Recognition of Tankyrase 2 by an antibody Fv

Tankyrase 2 is a poly(ADP-ribose) polymerase, represented here by a fragment. The site is a largely helical surface with adjoining loops, where charged and nonpolar side chains lie close together.

Target sequence: MDLWQFTPLHEAASKNRVEVCSLLLSYGADPTLLNCHNKSAIDLAPTPQLKERLAYEFKGHSLLQAAREADVTRIKKHLSLEMVNFKHPQTHETALVMFQI

Starting antibody: VH: QVQLVQSGAEVKKPGASVKVSCRASGYTSIGGYVSWVRQAPGQGLEWMGWILEVFESPDYSQKLQGRVTMTTDTSTNTVYMELRTLQSDDTAVYYCARSAPSSDYPYYGNRMGVWGQGTTVTVSS VL: DVVMTQSPLSLPVTLGQPASISCRSSQSLLDSDGNTFLNWFQQGPGQSPRRLIYKASDRASGVPDRFSGSGSGTDFTLKISRVEAEDVGVYYCMQTDMYPLTFGGGTKVEIK

The two are predicted to dock like this:
Amino acid sequence: MDLWQFTPLHEAASKNRVEVCSLLLSYGADPTLLNCHNKSAIDLAPTPQLKERLAYEFKGHSLLQAAREADVTRIKKHLSLEMVNFKHPQTHETALVMFQI
Amino acid sequence: QVQLVQSGAEVKKPGASVKVSCRASGYTSIGGYVSWVRQAPGQGLEWMGWILEVFESPDYSQKLQGRVTMTTDTSTNTVYMELRTLQSDDTAVYYCARSAPSSDYPYYGNRMGVWGQGTTVTVSS
Amino acid sequence: DVVMTQSPLSLPVTLGQPASISCRSSQSLLDSDGNTFLNWFQQGPGQSPRRLIYKASDRASGVPDRFSGSGSGTDFTLKISRVEAEDVGVYYCMQTDMYPLTFGGGTKVEIK
């Protein structure tokens, strides 16, 4: 987070840079962090579509991280019909594959 | 199958507030929108706003900005809509609606596919 | 605000005959990805709305294939190829591309 509490994800979201947002999320960016105006990257996204994508991919990556850590409690928290087959955008791995490693 | 169950009918006086609940069952919650739509007697549908459920990130219609608040309780899969400073023209059926379940990415844009049964709110002196 | 204008306001139909409902937006509904998030809903008497069509032309799960949506940009059409008794009610178009989300005024379909 910079001196103004704007993250790269805040910037990308506010400018509707959809693919940049997805990439940043895959590297662990958190779309819920608040900037100095008390706004998250989700709040700054100008379209319903980008807001939904930020939410979906954040949950997906949270699930993948829980699976990497074998944290069954967090896996249960994030697992859903829509998330069970979430694939990492770069590696295409699912939570099931990551859990077994 | 997902089902949305709303709280029961309410009768209110002008100036009061109402808080309507919308509970989802039949699946685990995801990061989609939950919309609130109202319909005055004999009238069409009016979008009040929606909330991105998991992140409590609401967007309200400008007409209702300042009078409406939407919140979530993820532990019970419930979304709430509170409307304050009620007037007689707020008499309506209030519906919640959410994205339909989808397999992978495409729930994105699959909005308002599942509707609650509606909650009648009557505002009278 | 994007204004959604439906026509006709009332549509009496004969069972087994086709019906067509028009919806026009005051500005183009094409997002940066080329998608159009135009929905169609049907509300039977005393019932909650149910979604028939999303993304202008995609039928929702469980919706009979006699319903079809078409159009792009500003002009959209819902067609019922053969009206059945259960198709009565008010039909609404709705755009969810731009804030604030807006409904059309509705089209009442009734059997004459």

Every structure, and every gain, loss or tie described here, comes from computation rather than measurement. Numbering is sequential along each chain. Antibody residues are marked heavy or light, and unmarked residues belong to the target. Each mutant is compared with the parent, the best design so far.

The first mutant combines heavy F55L, heavy D59R and light Y99L. In CDR-H2, heavy Phe55 rests against Thr32, Ile42, Ala55, Phe58 and Lys59, while heavy Asp59 forms a salt bridge with Lys51. Light Tyr99, in CDR-L3, contacts Pro48 and Lys51. The mutant is far less likely to bind, by the model, and has no reliable structure. Removing two rings and putting a positive charge beside Lys51 could each contribute.

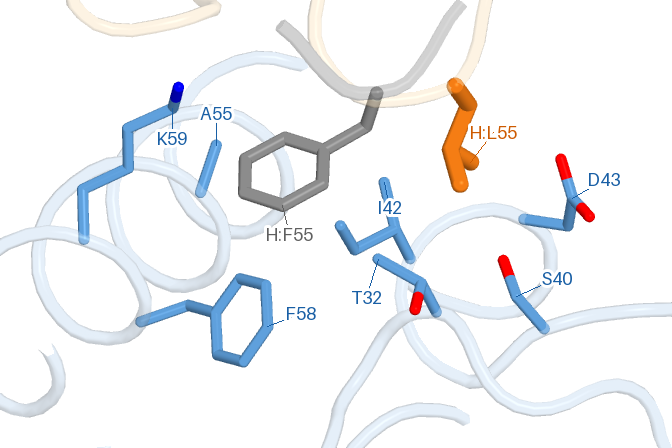
Heavy F55L near target Ile42, Ala55 and Phe58, with the old side chain gray, the new one orange and target residues blue. Only one of the repeated predictions is pictured each time, with dashes for its possible hydrogen bonds; the text counts only contacts that most of the models share.

Heavy R111I replaces the CDR-H3 arginine that pairs with Glu52. The result is a large predicted loss, and the antibody cannot be placed with confidence. Isoleucine cannot balance a carboxylate, so the missing salt bridge is the likely cause.

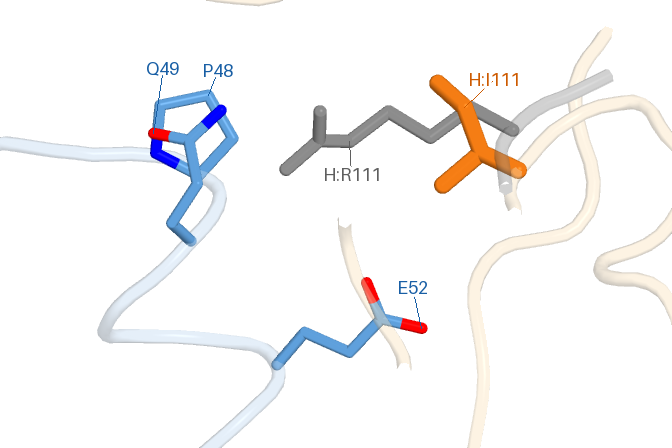
Heavy R111I with target Pro48, Gln49 and Glu52.

Heavy V54Y, F55I and D59F alter a valine that grazes Lys59, the phenylalanine on the Ile42 patch and the partner of Lys51. This mutant scores below the parent. Its geometry is uncertain, though poorer filling of the patch and loss of the charge pair are plausible reasons.

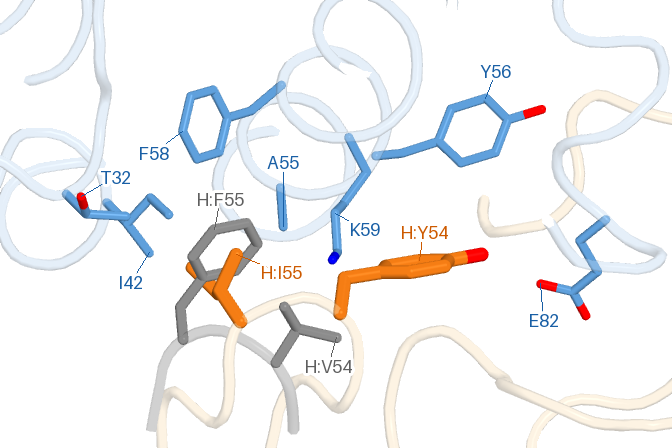
Heavy F55I and V54Y with target Ile42, Ala55, Phe58 and Lys59.

Heavy Y33L comes with heavy S102G and light Y99N. Heavy Tyr33, in CDR-H1, hydrogen-bonds to the Pro48 backbone and, like light Tyr99, lies against Pro48 and Lys51; it also meets Glu52. Heavy Ser102 only brushes Glu82. The combination is expected to reduce affinity greatly. No dependable structure emerges, but losing both rings around Pro48 may remove too much contact surface.

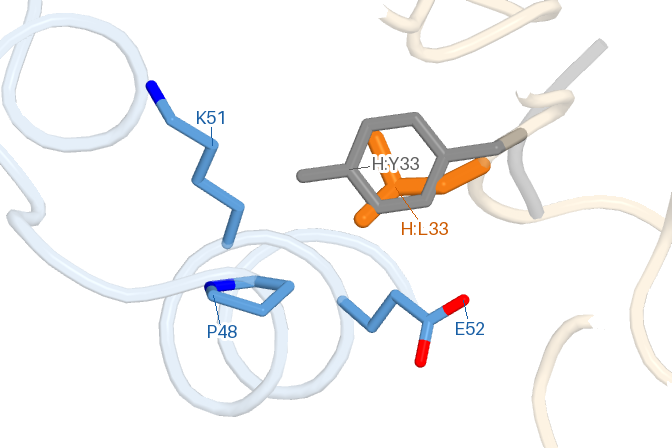
Heavy Y33L with target Pro48, Lys51 and Glu52.

Heavy L52I, F55L and Y108F change a leucine touching Lys51 and Ala55, the ring beside Ile42, and a CDR-H3 tyrosine against Arg53. Conservative as they look, together they are predicted to destabilize the complex severely. The binding mode is unresolved. Leucine may cover the patch less well than phenylalanine, although that edit is never tested alone.

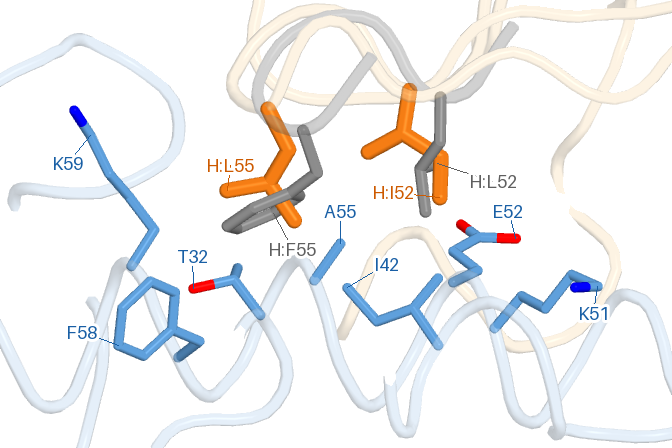
Heavy F55L and L52I with target Ile42, Lys51, Ala55 and Phe58.

Heavy Y108T, by itself, takes the ring away from Arg53. The mutant scores about level with the parent. Threonine only skims Glu52, and heavy Gly109 loses its backbone hydrogen bond to that residue. New contacts elsewhere with Ser80, Leu81 and Glu82 may compensate.

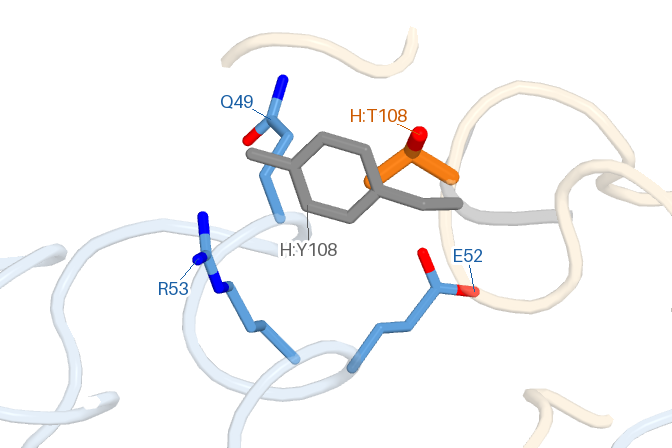
Heavy Y108T with target Gln49, Glu52 and Arg53.

Heavy S102T, heavy S103T and light D97Q involve marginal contacts: the CDR-H3 serines lie near Glu82 and Leu81, respectively, and the aspartate near Pro48 and Gln49. A predicted gain follows, and all three are carried forward. Heavy Thr103 now nestles against Leu81, the other two stay peripheral, and the heavy Gly109 hydrogen bond disappears. An added methyl group should suit leucine, but no edit can be credited separately.

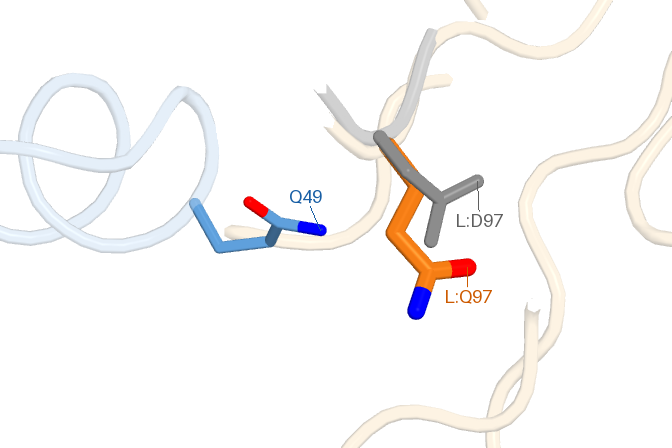
Light D97Q beside target Gln49.

Heavy I30E changes a CDR-H1 isoleucine that, in this parent, leans on Lys59. Predicted affinity is essentially unchanged, so the parent stays. Glutamate makes a salt bridge and a backbone hydrogen bond with Lys59, while contacts with Lys51 and Arg53 shuffle elsewhere. The cost of taking a charge out of water may cancel the benefit.

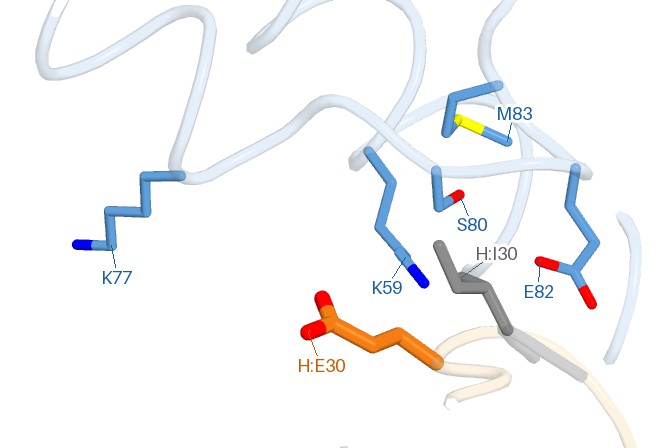
Heavy I30E with target Lys59, Ser80, Glu82 and Met83.

Heavy V54D puts an acid in place of a valine that has no steady target contact. The mutant is more likely to bind, by the model, and becomes the parent. Aspartate forms a salt bridge with Lys59, and heavy Ser57 gains a hydrogen bond to Lys51, although a few nonpolar contacts lapse. Unlike heavy I30E, this edit uses an idle position, which may explain why pairing with the same lysine helps here.

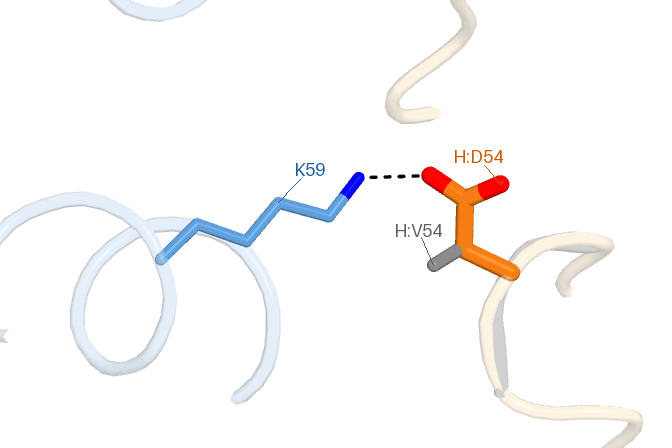
Heavy V54D beside target Lys59.

Heavy T103L enlarges the side chain touching Leu81. The model finds no appreciable difference, and threonine is retained. Leucine keeps the same partner, suggesting that extra bulk adds little at this spot.

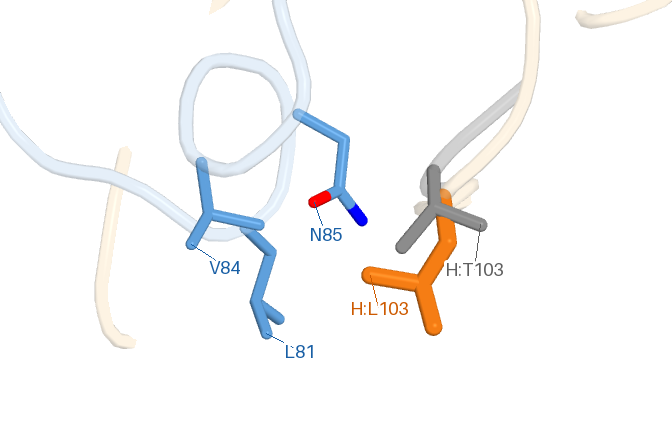
Heavy T103L with target Leu81, Val84 and Asn85.

Heavy S57Y, heavy Y105D and light Y99V replace a serine hydrogen-bonded to Asp43 and Lys51, a ring against Tyr56, and a ring now lying along Pro46, Thr47 and Pro48. The mutant scores far below the parent. The antibody shifts, and heavy Tyr57 reaches Ser40, Ile42 and Asp43, but heavy Asp105 finds no stable partner and light Val99 hardly reaches Pro48. The heavy Asp59 salt bridge also breaks. These losses probably outweigh the new contacts.

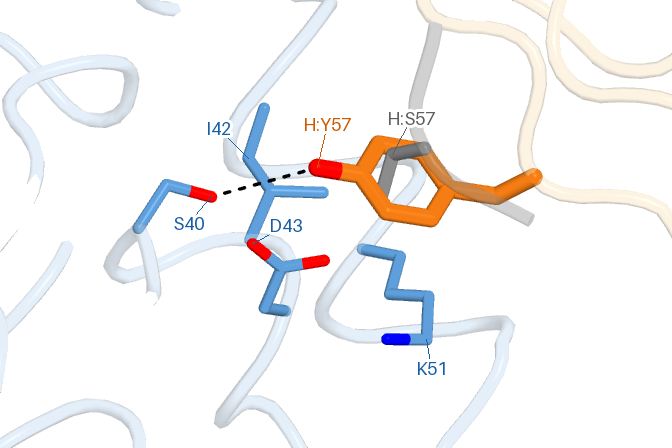
Heavy S57Y with target Ser40, Ile42, Asp43 and Lys51.

Heavy S29G removes a side chain on the fringe of Ser80 and Glu82, while heavy Y33F removes the hydroxyl from the tyrosine bonded to the Pro48 backbone. The pair is expected to enhance affinity, and both edits are kept. Heavy Phe33 gives up Pro48 but holds Lys51 and Glu52, and heavy Tyr27 and Ile30 gain contacts with Glu82. The hydroxyl thus seems dispensable, and glycine may let CDR-H1 settle closer, though their effects are not separated.

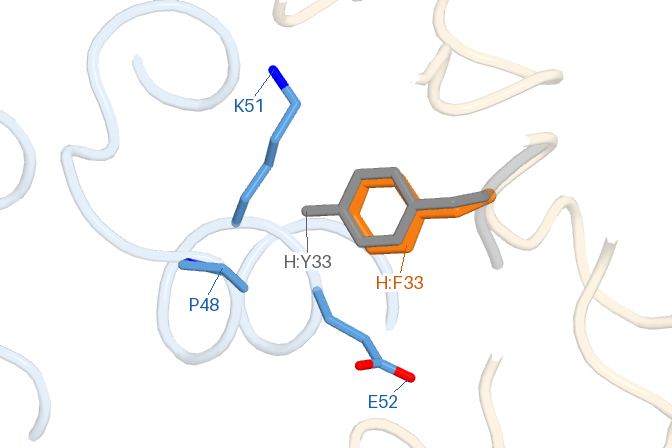
Heavy Y33F with target Pro48, Lys51 and Glu52.

Heavy P101H and light Y99K exchange a proline at the edge of Leu81 and Glu82 and the tyrosine spanning Pro46 to Pro48. This is a predicted loss. Histidine hydrogen-bonds to Glu82, but lysine sits only loosely on the proline-rich stretch, and heavy Thr103 and Tyr107 lose contacts with Leu81 and Glu82. A flexible cation is probably a poor substitute for a flat ring, and losing proline may also loosen CDR-H3.

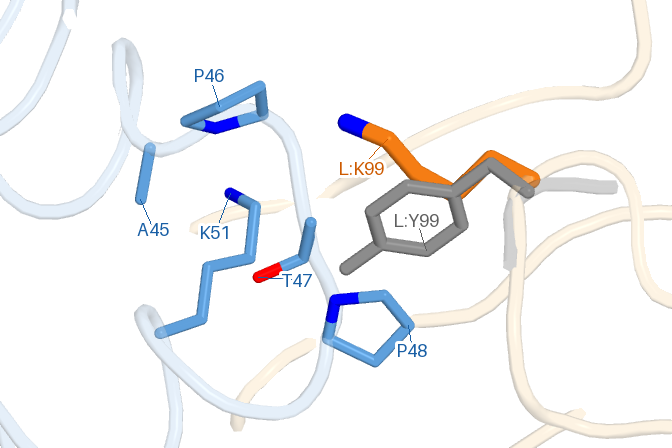
Light Y99K with target Pro46, Thr47, Pro48 and Lys51.

Heavy I30V shortens a residue that now touches Glu82 and Met83 and makes a backbone hydrogen bond with Lys59. The predicted effect is neutral, and isoleucine stays. Valine keeps that bond and adds one to Glu82, while the Met83 contact fades and heavy Tyr27 leaves Leu81, apparently an even trade.

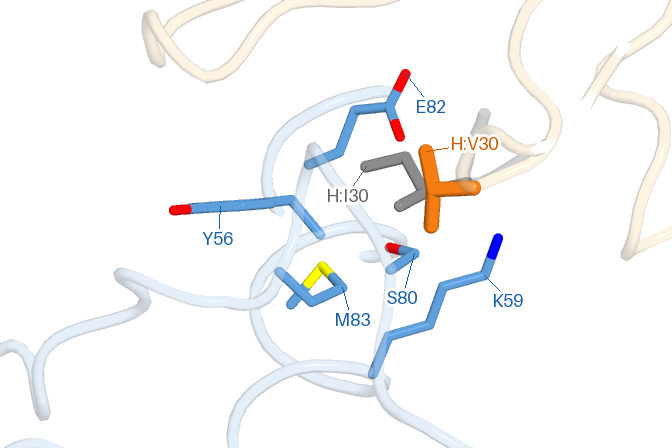
Heavy I30V with target Lys59, Glu82 and Met83.

Heavy L52I and S57N, together with light D33S, alter the leucine against Lys51, the serine bonded to Asp43 and Lys51, and a CDR-L1 aspartate with no lasting contact. The mutant is predicted to destabilize the complex greatly. Both new heavy residues keep the old partners, and light Ser33 remains unengaged. Heavy Ile30 and Phe55 lose Lys59 and heavy Tyr27 loses Leu81, but the contacts do not clearly explain so large a drop.

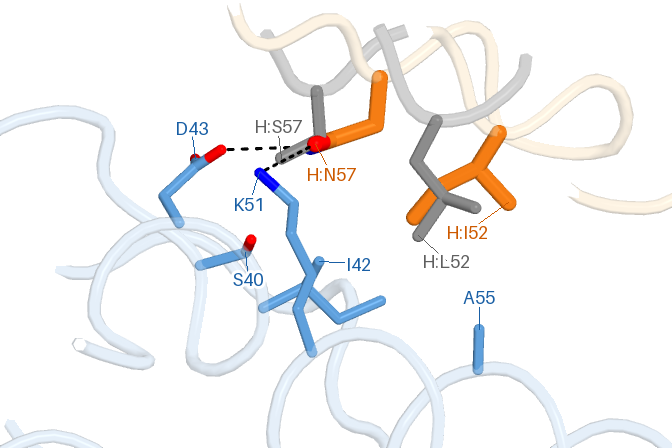
Heavy S57N and L52I with target Asp43, Lys51 and Ala55.

The best design overall carries heavy S29G, Y33F, V54D, S102T and S103T with light D97Q. It scores far above the starting antibody, and its modelled interface is confident.

Final antibody: VH: QVQLVQSGAEVKKPGASVKVSCRASGYTGIGGFVSWVRQAPGQGLEWMGWILEDFESPDYSQKLQGRVTMTTDTSTNTVYMELRTLQSDDTAVYYCARSAPTTDYPYYGNRMGVWGQGTTVTVSS VL: DVVMTQSPLSLPVTLGQPASISCRSSQSLLDSDGNTFLNWFQQGPGQSPRRLIYKASDRASGVPDRFSGSGSGTDFTLKISRVEAEDVGVYYCMQTQMYPLTFGGGTKVEIK

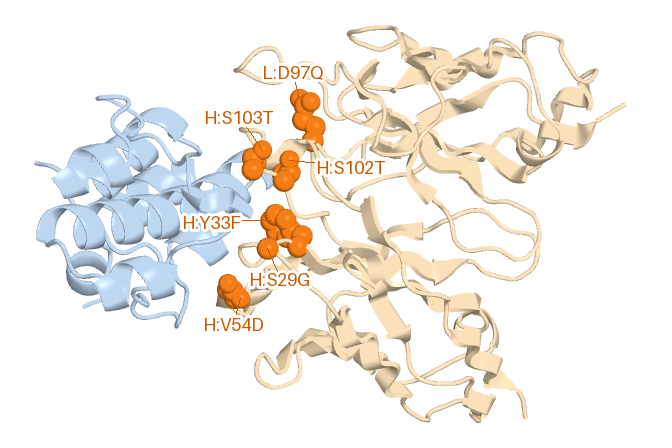
The final complex, with the target pale blue, the antibody pale orange and side chains that differ from the start as orange spheres.

The predictions favor complementary charges set among aromatic contacts. The clearest evidence, from single edits, is for heavy Arg111 opposite Glu52 and heavy Asp54 opposite Lys59. Combined edits also support keeping heavy Asp59 beside Lys51, along with rings at heavy 55 for the Ile42 patch, heavy 33 for Lys51 and Glu52, heavy 105 for Tyr56, and light 99 for Pro46 to Pro48. Heavy Trp50 and Tyr107 add aromatic contacts but are untested, and a modest threonine at heavy 103 suffices for Leu81.

Heavy 30, 103 and 108 tolerate the single edits tried against their parents. The changes to avoid, by the model, are those that break the existing salt bridges or trade the central rings for aliphatic or polar side chains. Heavy Leu52 and Ser57 are also best left alone, since their replacements appear only in mutants with large predicted losses.